# Design review: a minibinder for a bacterial single-stranded DNA-binding protein

The target is a single-stranded DNA-binding protein from the Terrabacteria group. The site lies mostly on its β-strands, where exposed aromatic side chains sit among charged ones, and a 72-residue minibinder lays two helices across it.

Target sequence: MATINLIHMTVTGNAGQIEYRTNREGTTFASFSIAQNARVQNQQTGQWEDGATTWIRCTAAGPLAEHMRASGFTKGTRLVVTGTYQQRDYQDQNGAKRTTYELHAEDVAASVRYATATVTKTQTAQGFTGRSQIQTAMPAGNAWSQPAPQPQQTTQPTYTDGFAPANPQQPTI

Starting binder: DDYFTKATENIMYEAMDNAMAEMAQVRAAILRANGGKLSPEVDAELWNAQSDVFSRRIKEGWRQIDAYNAAQ

Predicted complex (target, then binder):
Amino acid sequence: MATINLIHMTVTGNAGQIEYRTNREGTTFASFSIAQNARVQNQQTGQWEDGATTWIRCTAAGPLAEHMRASGFTKGTRLVVTGTYQQRDYQDQNGAKRTTYELHAEDVAASVRYATATVTKTQTAQGFTGRSQIQTAMPAGNAWSQPAPQPQQTTQPTYTDGFAPANPQQPTI
Amino acid sequence: DDYFTKATENIMYEAMDNAMAEMAQVRAAILRANGGKLSPEVDAELWNAQSDVFSRRIKEGWRQIDAYNAAQ
Repeated sequence: MATINLIHMTVTGNAGQIEYRTNREGTTFASFSIAQNARVQNQQTGQWEDGATTWIRCTAAGPLAEHMRASGFTKGTRLVVTGTYQQRDYQDQNGAKRTTYELHAEDVAASVRYATATVTKTQTAQGFTGRSQIQTAMPAGNAWSQPAPQPQQTTQPTYTDGFAPANPQQPTI
Repeated sequence: DDYFTKATENIMYEAMDNAMAEMAQVRAAILRANGGKLSPEVDAELWNAQSDVFSRRIKEGWRQIDAYNAAQ
């Protein structure tokens, strides 16, 4: 069913614990929440401070979720999640009608604002050129079975302003 | 047999809603225990407690789905 007025949304923040589960048919799901911290300007000092934290619940499925697991995305990883924000109406176990909202991830990336990353191309990436990988379930000792050569992002804002533009313009956030 | 049916989707949606509700309760309790103050130490405590609540509730949701499917 095509959906009109679909909310496409990007959120960036630190992931809480990521729960991975693979169903009987071999589909992997990732359930997690992104902590998105508001920044507010202190009206008396002019300095920017942390404000309220909003938790956005997210779901990823299929090869995306499996690549997240293989990449070692875990609690504390700063992620950029893009996808569609959707309302779900459901019945709870008592028969009451409930409404919930979640972000269905189309893509998930590790943020390099405060960390470095090393990327390993998987064999399934070549199937992205418009075909499904015919044997995506075949284990061939690819990137899924190797240790990720990236440092774990834990909250280490140690990077300098070396990425600032050379022009003396004030960057916007 | 489909493992993920309308009924098991509803179990997971309820688990996720219960997680968010308990995360809000844990946030309130931690803030009250710290006099309503936010500090880097309180923020770390909030972060860890809320993420642990989410994880526990999601794991419970999957256990309920497993039990439901085993009874079919």

All structures and binding outcomes here are computed, and none is measured. Each candidate is built on the template, the best design so far, and compared with it.

## Helix 1 and the target's R57 and Y90

The M16L+N48A variant shows far poorer predicted binding. In the template, binder M16 lies against target R57 and hydrogen-bonds to it through the backbone, while binder N48, on helix 2, hydrogen-bonds to target K75. Alanine cannot make that side-chain bond, but the candidate has no reliable pose, and the loss cannot be assigned to either mutation.

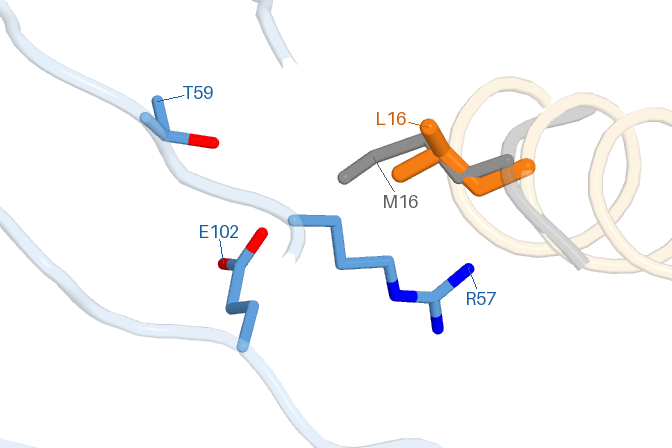
M16L overlaid on the template's pose, with the old side chain gray, the new one orange and target R57, T59 and E102 blue. In every panel, a dashed line is a polar contact in that particular model; only those that persist from model to model count as bonds in the text.

In the E14D+M16W variant, the modelled interaction with the target is weakened. Binder E14 contacts target Y90, D92 and Q93, hydrogen-bonding to Q93. Aspartate keeps the charge with less reach, and tryptophan adds bulk beside target R57. Either could hurt, though the pose is too uncertain to tell.

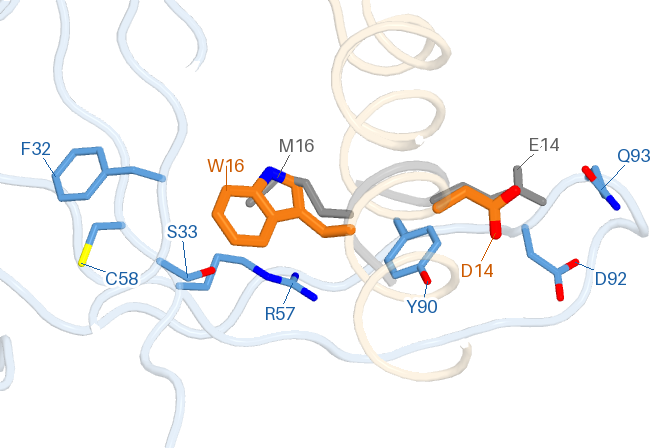
E14D+M16W with target residues including R57, Y90, D92 and Q93.

The binder bearing E14Y+N69D is predicted to engage the target more tightly than the template does. Binder Y14 keeps the same neighbours, giving up hydrogen bonding to target Q93 but removing a negative charge beside target D92. Position 69, on helix 2, has no stable contact before or after. Charge relief is plausible, although neither mutation is isolated here. Both carry forward.

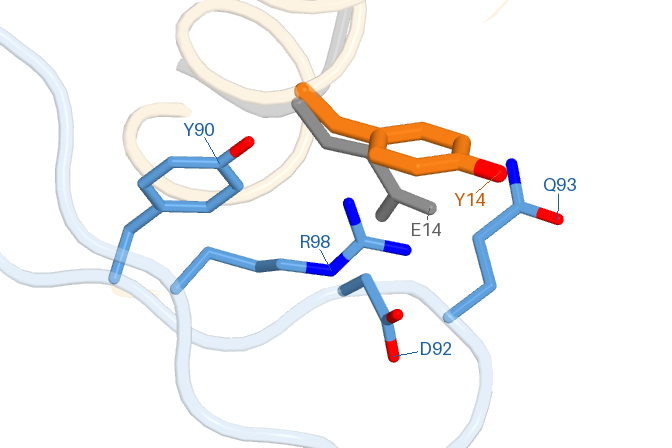
E14Y beside target Y90, D92, Q93 and R98.

## Helix 2 and the N-terminal loop near target E19, R21 and F29

The N10T+F54R variant's computed grip is far looser than before. Binder N10 hydrogen-bonds to the backbone of target Q91, and binder F54 rests on target S31, F32, S33 and R57. No dependable pose emerges. Arginine may be repelled by target R57, or threonine may fall short of the backbone.

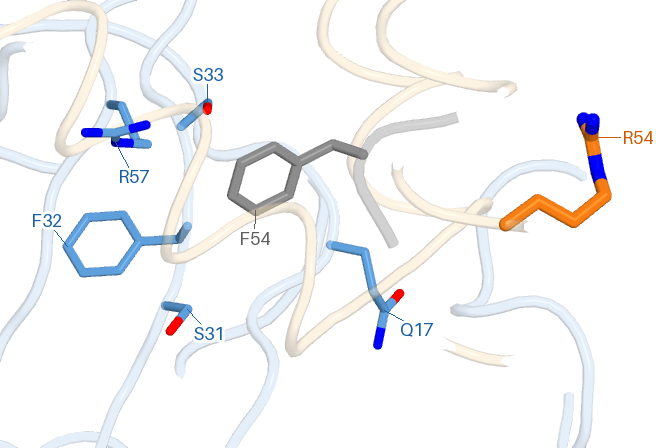
F54R overlaid on the template's pose, near target S31, F32, S33 and R57.

For P40D+K59D, predicted binding is sharply down. Binder P40 has no lasting target contact, whereas binder K59 lies against target E19. Aspartate at 59 would put two acids together, a likely penalty, but the candidate cannot be placed with confidence and losing the proline may also matter.

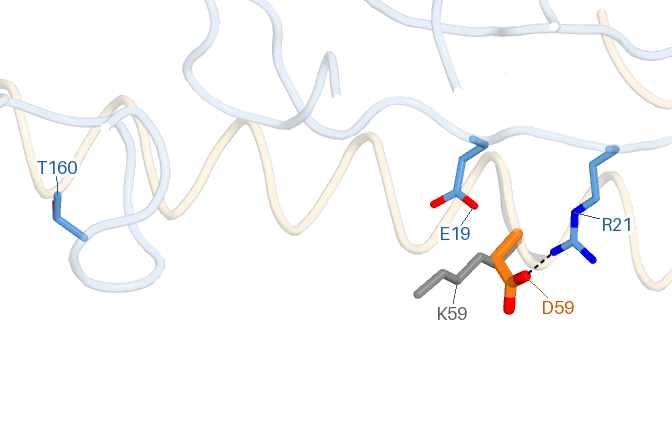
K59D with target E19, R21 and T160.

Against the template, Y3M+L38Y is predicted to make a poorer binder. Binder Y3, in the N-terminal loop, sits on target T27 and F29, and methionine holds neither. Binder loop position 38 only grazes the target with either side chain, so the lost ring at 3 is the likelier cause.

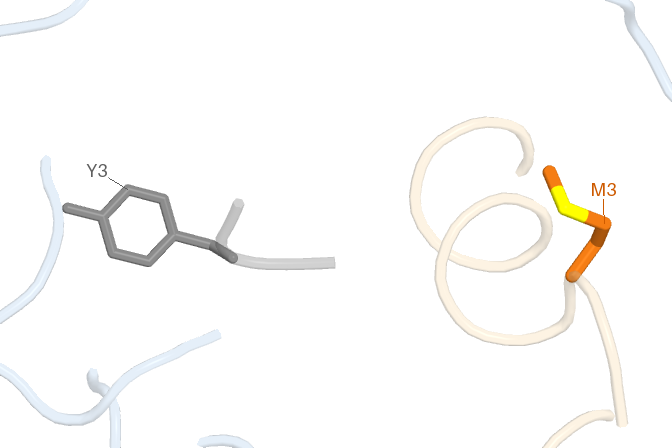
Y3M, with the old binder overlaid on the new pose and no target residue near enough to draw.

The K6M+D66G variant shows far poorer binding in the model, with no trustworthy pose. Binder K6 merely brushes target D89, but binder D66 forms a salt bridge with target R21. Glycine removes that charge and tends to destabilize helices, which could explain the drop.

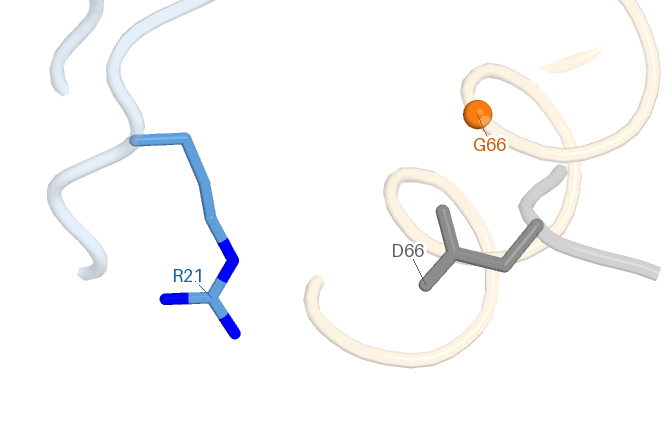
D66G beside target R21.

In the W62F variant, the predicted interaction is greatly strengthened. Binder W62 contacts target R21 and F29, and phenylalanine adds target E19 and Y20. Further along helix 2, I65 now meets target R21, and binder D69 forms a salt bridge with it. The smaller ring probably lets this end of the helix seat better. This candidate becomes the template.

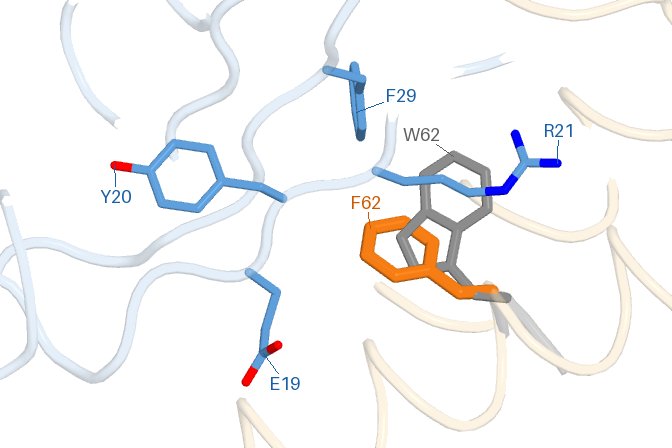
W62F among target E19, Y20, R21 and F29.

## The flanks: target R88, D50 and N23

The binder bearing E9Y+W47F is expected to engage the target more tightly than the template does. On helix 1, position 9 trades a salt bridge with target R88 for packing against target R88 and Y90 and a hydrogen bond to the target's D89 backbone. Binder F47 keeps the tryptophan's neighbours, target N14, A15, A35, W55, K75 and G76. Either mutation may supply the gain, and both are kept.

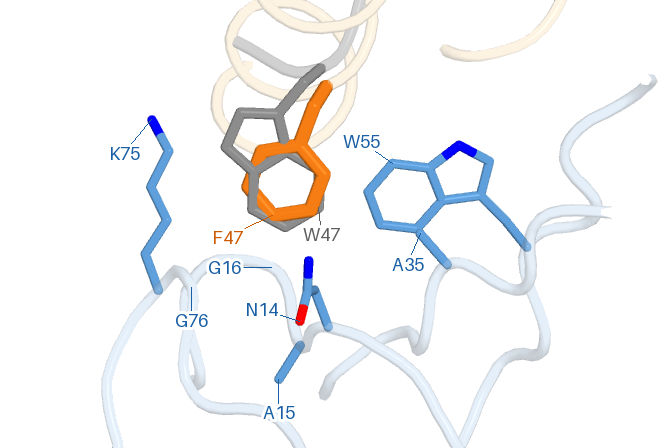
W47F with target residues including N14, A35, W55 and K75.

The D43Y+F62V variant's modelled grip is about as tight as before. Binder D43, on helix 2, has no steady partner, while tyrosine hydrogen-bonds to target N37, T53 and the G51 backbone. Binder V62, however, retains only target R21. A gain and a loss may cancel, and the template stays.

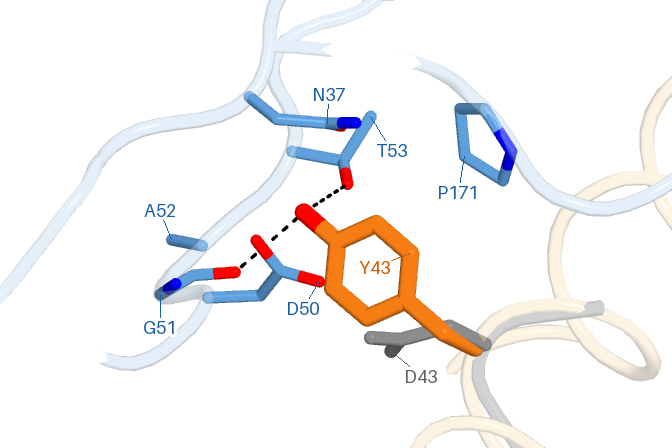
D43Y near target N37, D50, G51 and T53.

For Y3F, the prediction is that binding falls steeply. In this template, binder Y3 hydrogen-bonds to the side chain and backbone of target R21, and through its own backbone to target N23. Phenylalanine still lies on target N23, T27, T28 and F29 but makes none of those bonds. Since only the hydroxyl is removed, it appears to anchor the loop.

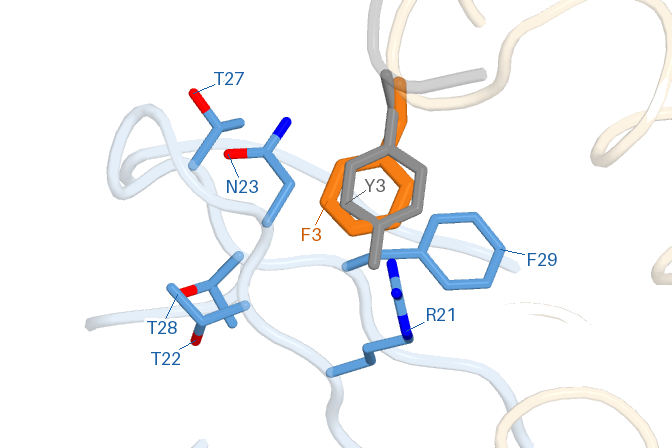
Y3F near target R21, N23, T27 and F29, with the old binder overlaid on the new pose.

Against the template, M12Y+D43R is predicted to give a better binder. Binder M12, on helix 1, scarcely reaches target F29, whereas tyrosine covers target F29, S31 and T59 and hydrogen-bonds to S31. Binder R43 hydrogen-bonds to the backbone of target D50 and G51, bringing positive charge to an acidic spot. Both plausibly contribute, and both enter the template.

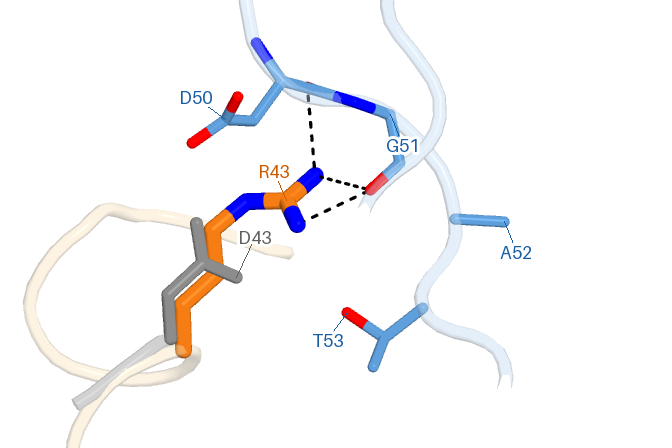
D43R beside target D50, G51, A52 and T53.

## The surfaces around target Y90 and W55

The Y13M+F47W variant shows poorer predicted binding. Binder Y13 hydrogen-bonds to target R88 and E102. Methionine keeps contact with target R88 and Y90 but loses those bonds. Binder W47 touches the same residues as F47, so the contacts point toward position 13, although the larger ring may share the cost.

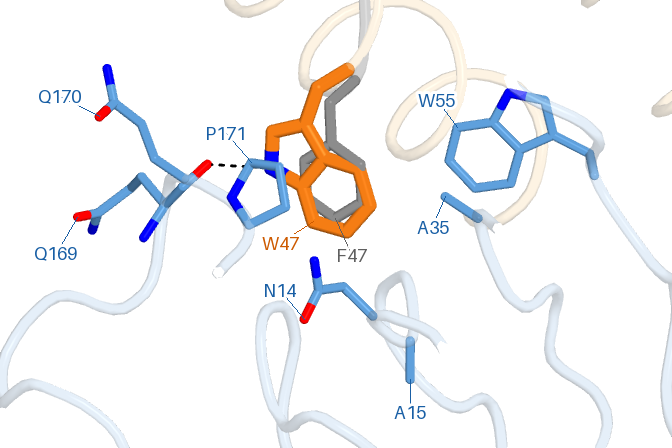
F47W with target residues including N14, A15, A35 and W55.

In the N10Y+M16W variant, the computed interaction is weakened. Binder Y10 lies against target D92 and Q93, abandoning the asparagine's hydrogen bond to the target's Q91 backbone. Binder W16 contacts target R57 as methionine does. The added bulk apparently fails to repay the lost bond.

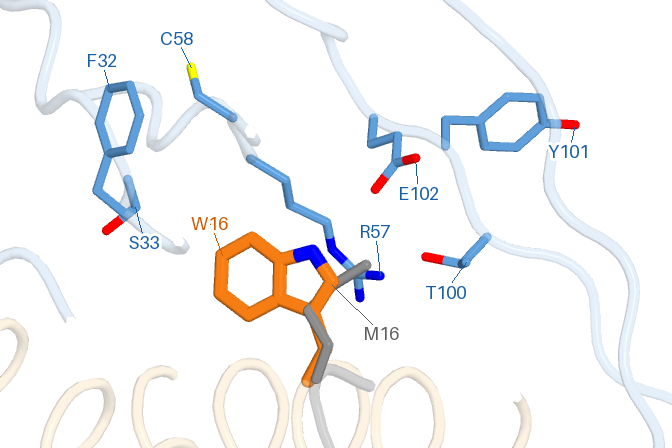
M16W among target residues including S33, R57, T100 and E102.

The binder bearing Y14E is predicted to engage the target about as tightly as the template, which is retained. Glutamate keeps target Y90, D92 and Q93 as neighbours, restoring both the like charge near D92 and a hydrogen bond to the Q93 backbone. These may offset each other. Tyrosine is dispensable in this background, which cautions against crediting it alone for the E14Y+N69D gain.

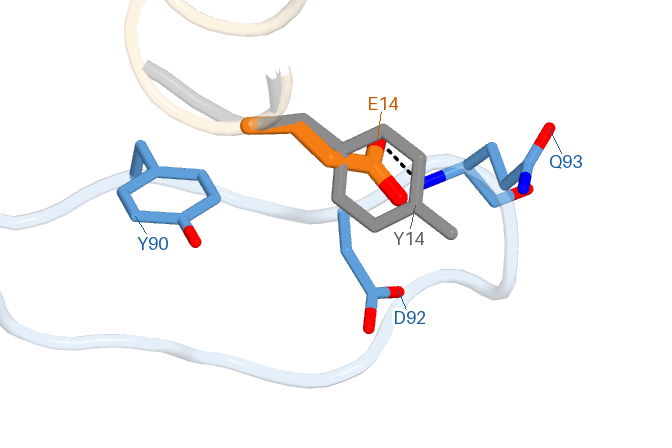
Y14E beside target Y90, D92 and Q93.

The S51Y variant's predicted grip is looser than before. Binder S51, on helix 2, hydrogen-bonds to the backbone of target Q17. Tyrosine bonds instead to the target's N14 backbone and spreads over target A15, G16, A35, W55 and K75. Meanwhile binder F47 loses target N14, and binder R43 loses its bond to target D50. The ring probably crowds a patch that is already occupied.

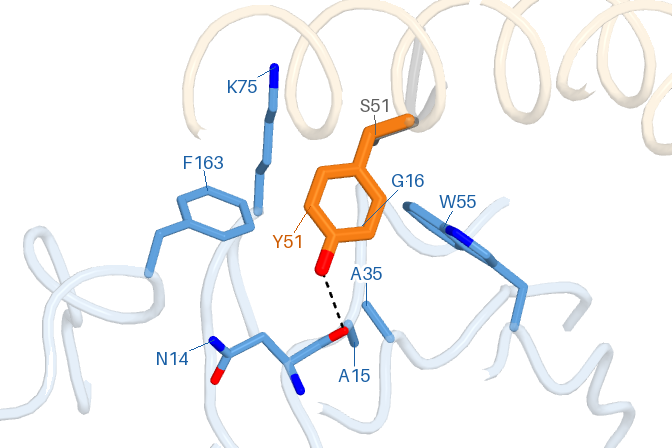
S51Y with target residues including N14, G16, W55 and K75.

## The whole interface

The best design carries E9Y+M12Y+E14Y+D43R+W47F+W62F+N69D. It is predicted to bind far better than the start, with a confidently modelled interface.

Final binder: DDYFTKATYNIYYYAMDNAMAEMAQVRAAILRANGGKLSPEVRAELFNAQSDVFSRRIKEGFRQIDAYDAAQ

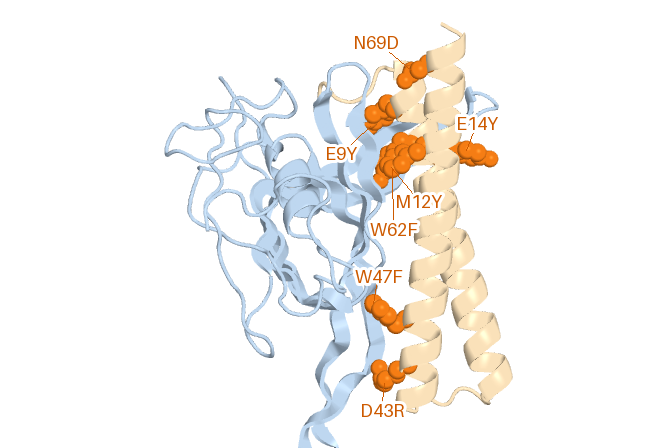
The final complex, with the target pale blue, the binder pale orange and side chains that differ from the start as orange spheres.

The predictions favor binder tyrosines that both pack and hydrogen-bond: most clearly at 3 and, on evidence from paired mutations, at 9, 12 and 13. They favor phenylalanine over tryptophan at 62, and less certainly at 47. Binder charges do best when they complement the target, with aspartates at 66 and 69 facing target R21, lysine at 59 beside target E19, and arginine at 43 near target D50.

Binder position 14 accepts tyrosine or glutamate. Binder N10, M16, N48 and F54 are worth keeping, though each is changed only alongside another mutation. The predictions argue against removing the hydroxyl at 3, replacing the small serine at 51 with a bulky ring, or introducing arginine at 54, aspartate at 59 or glycine at 66.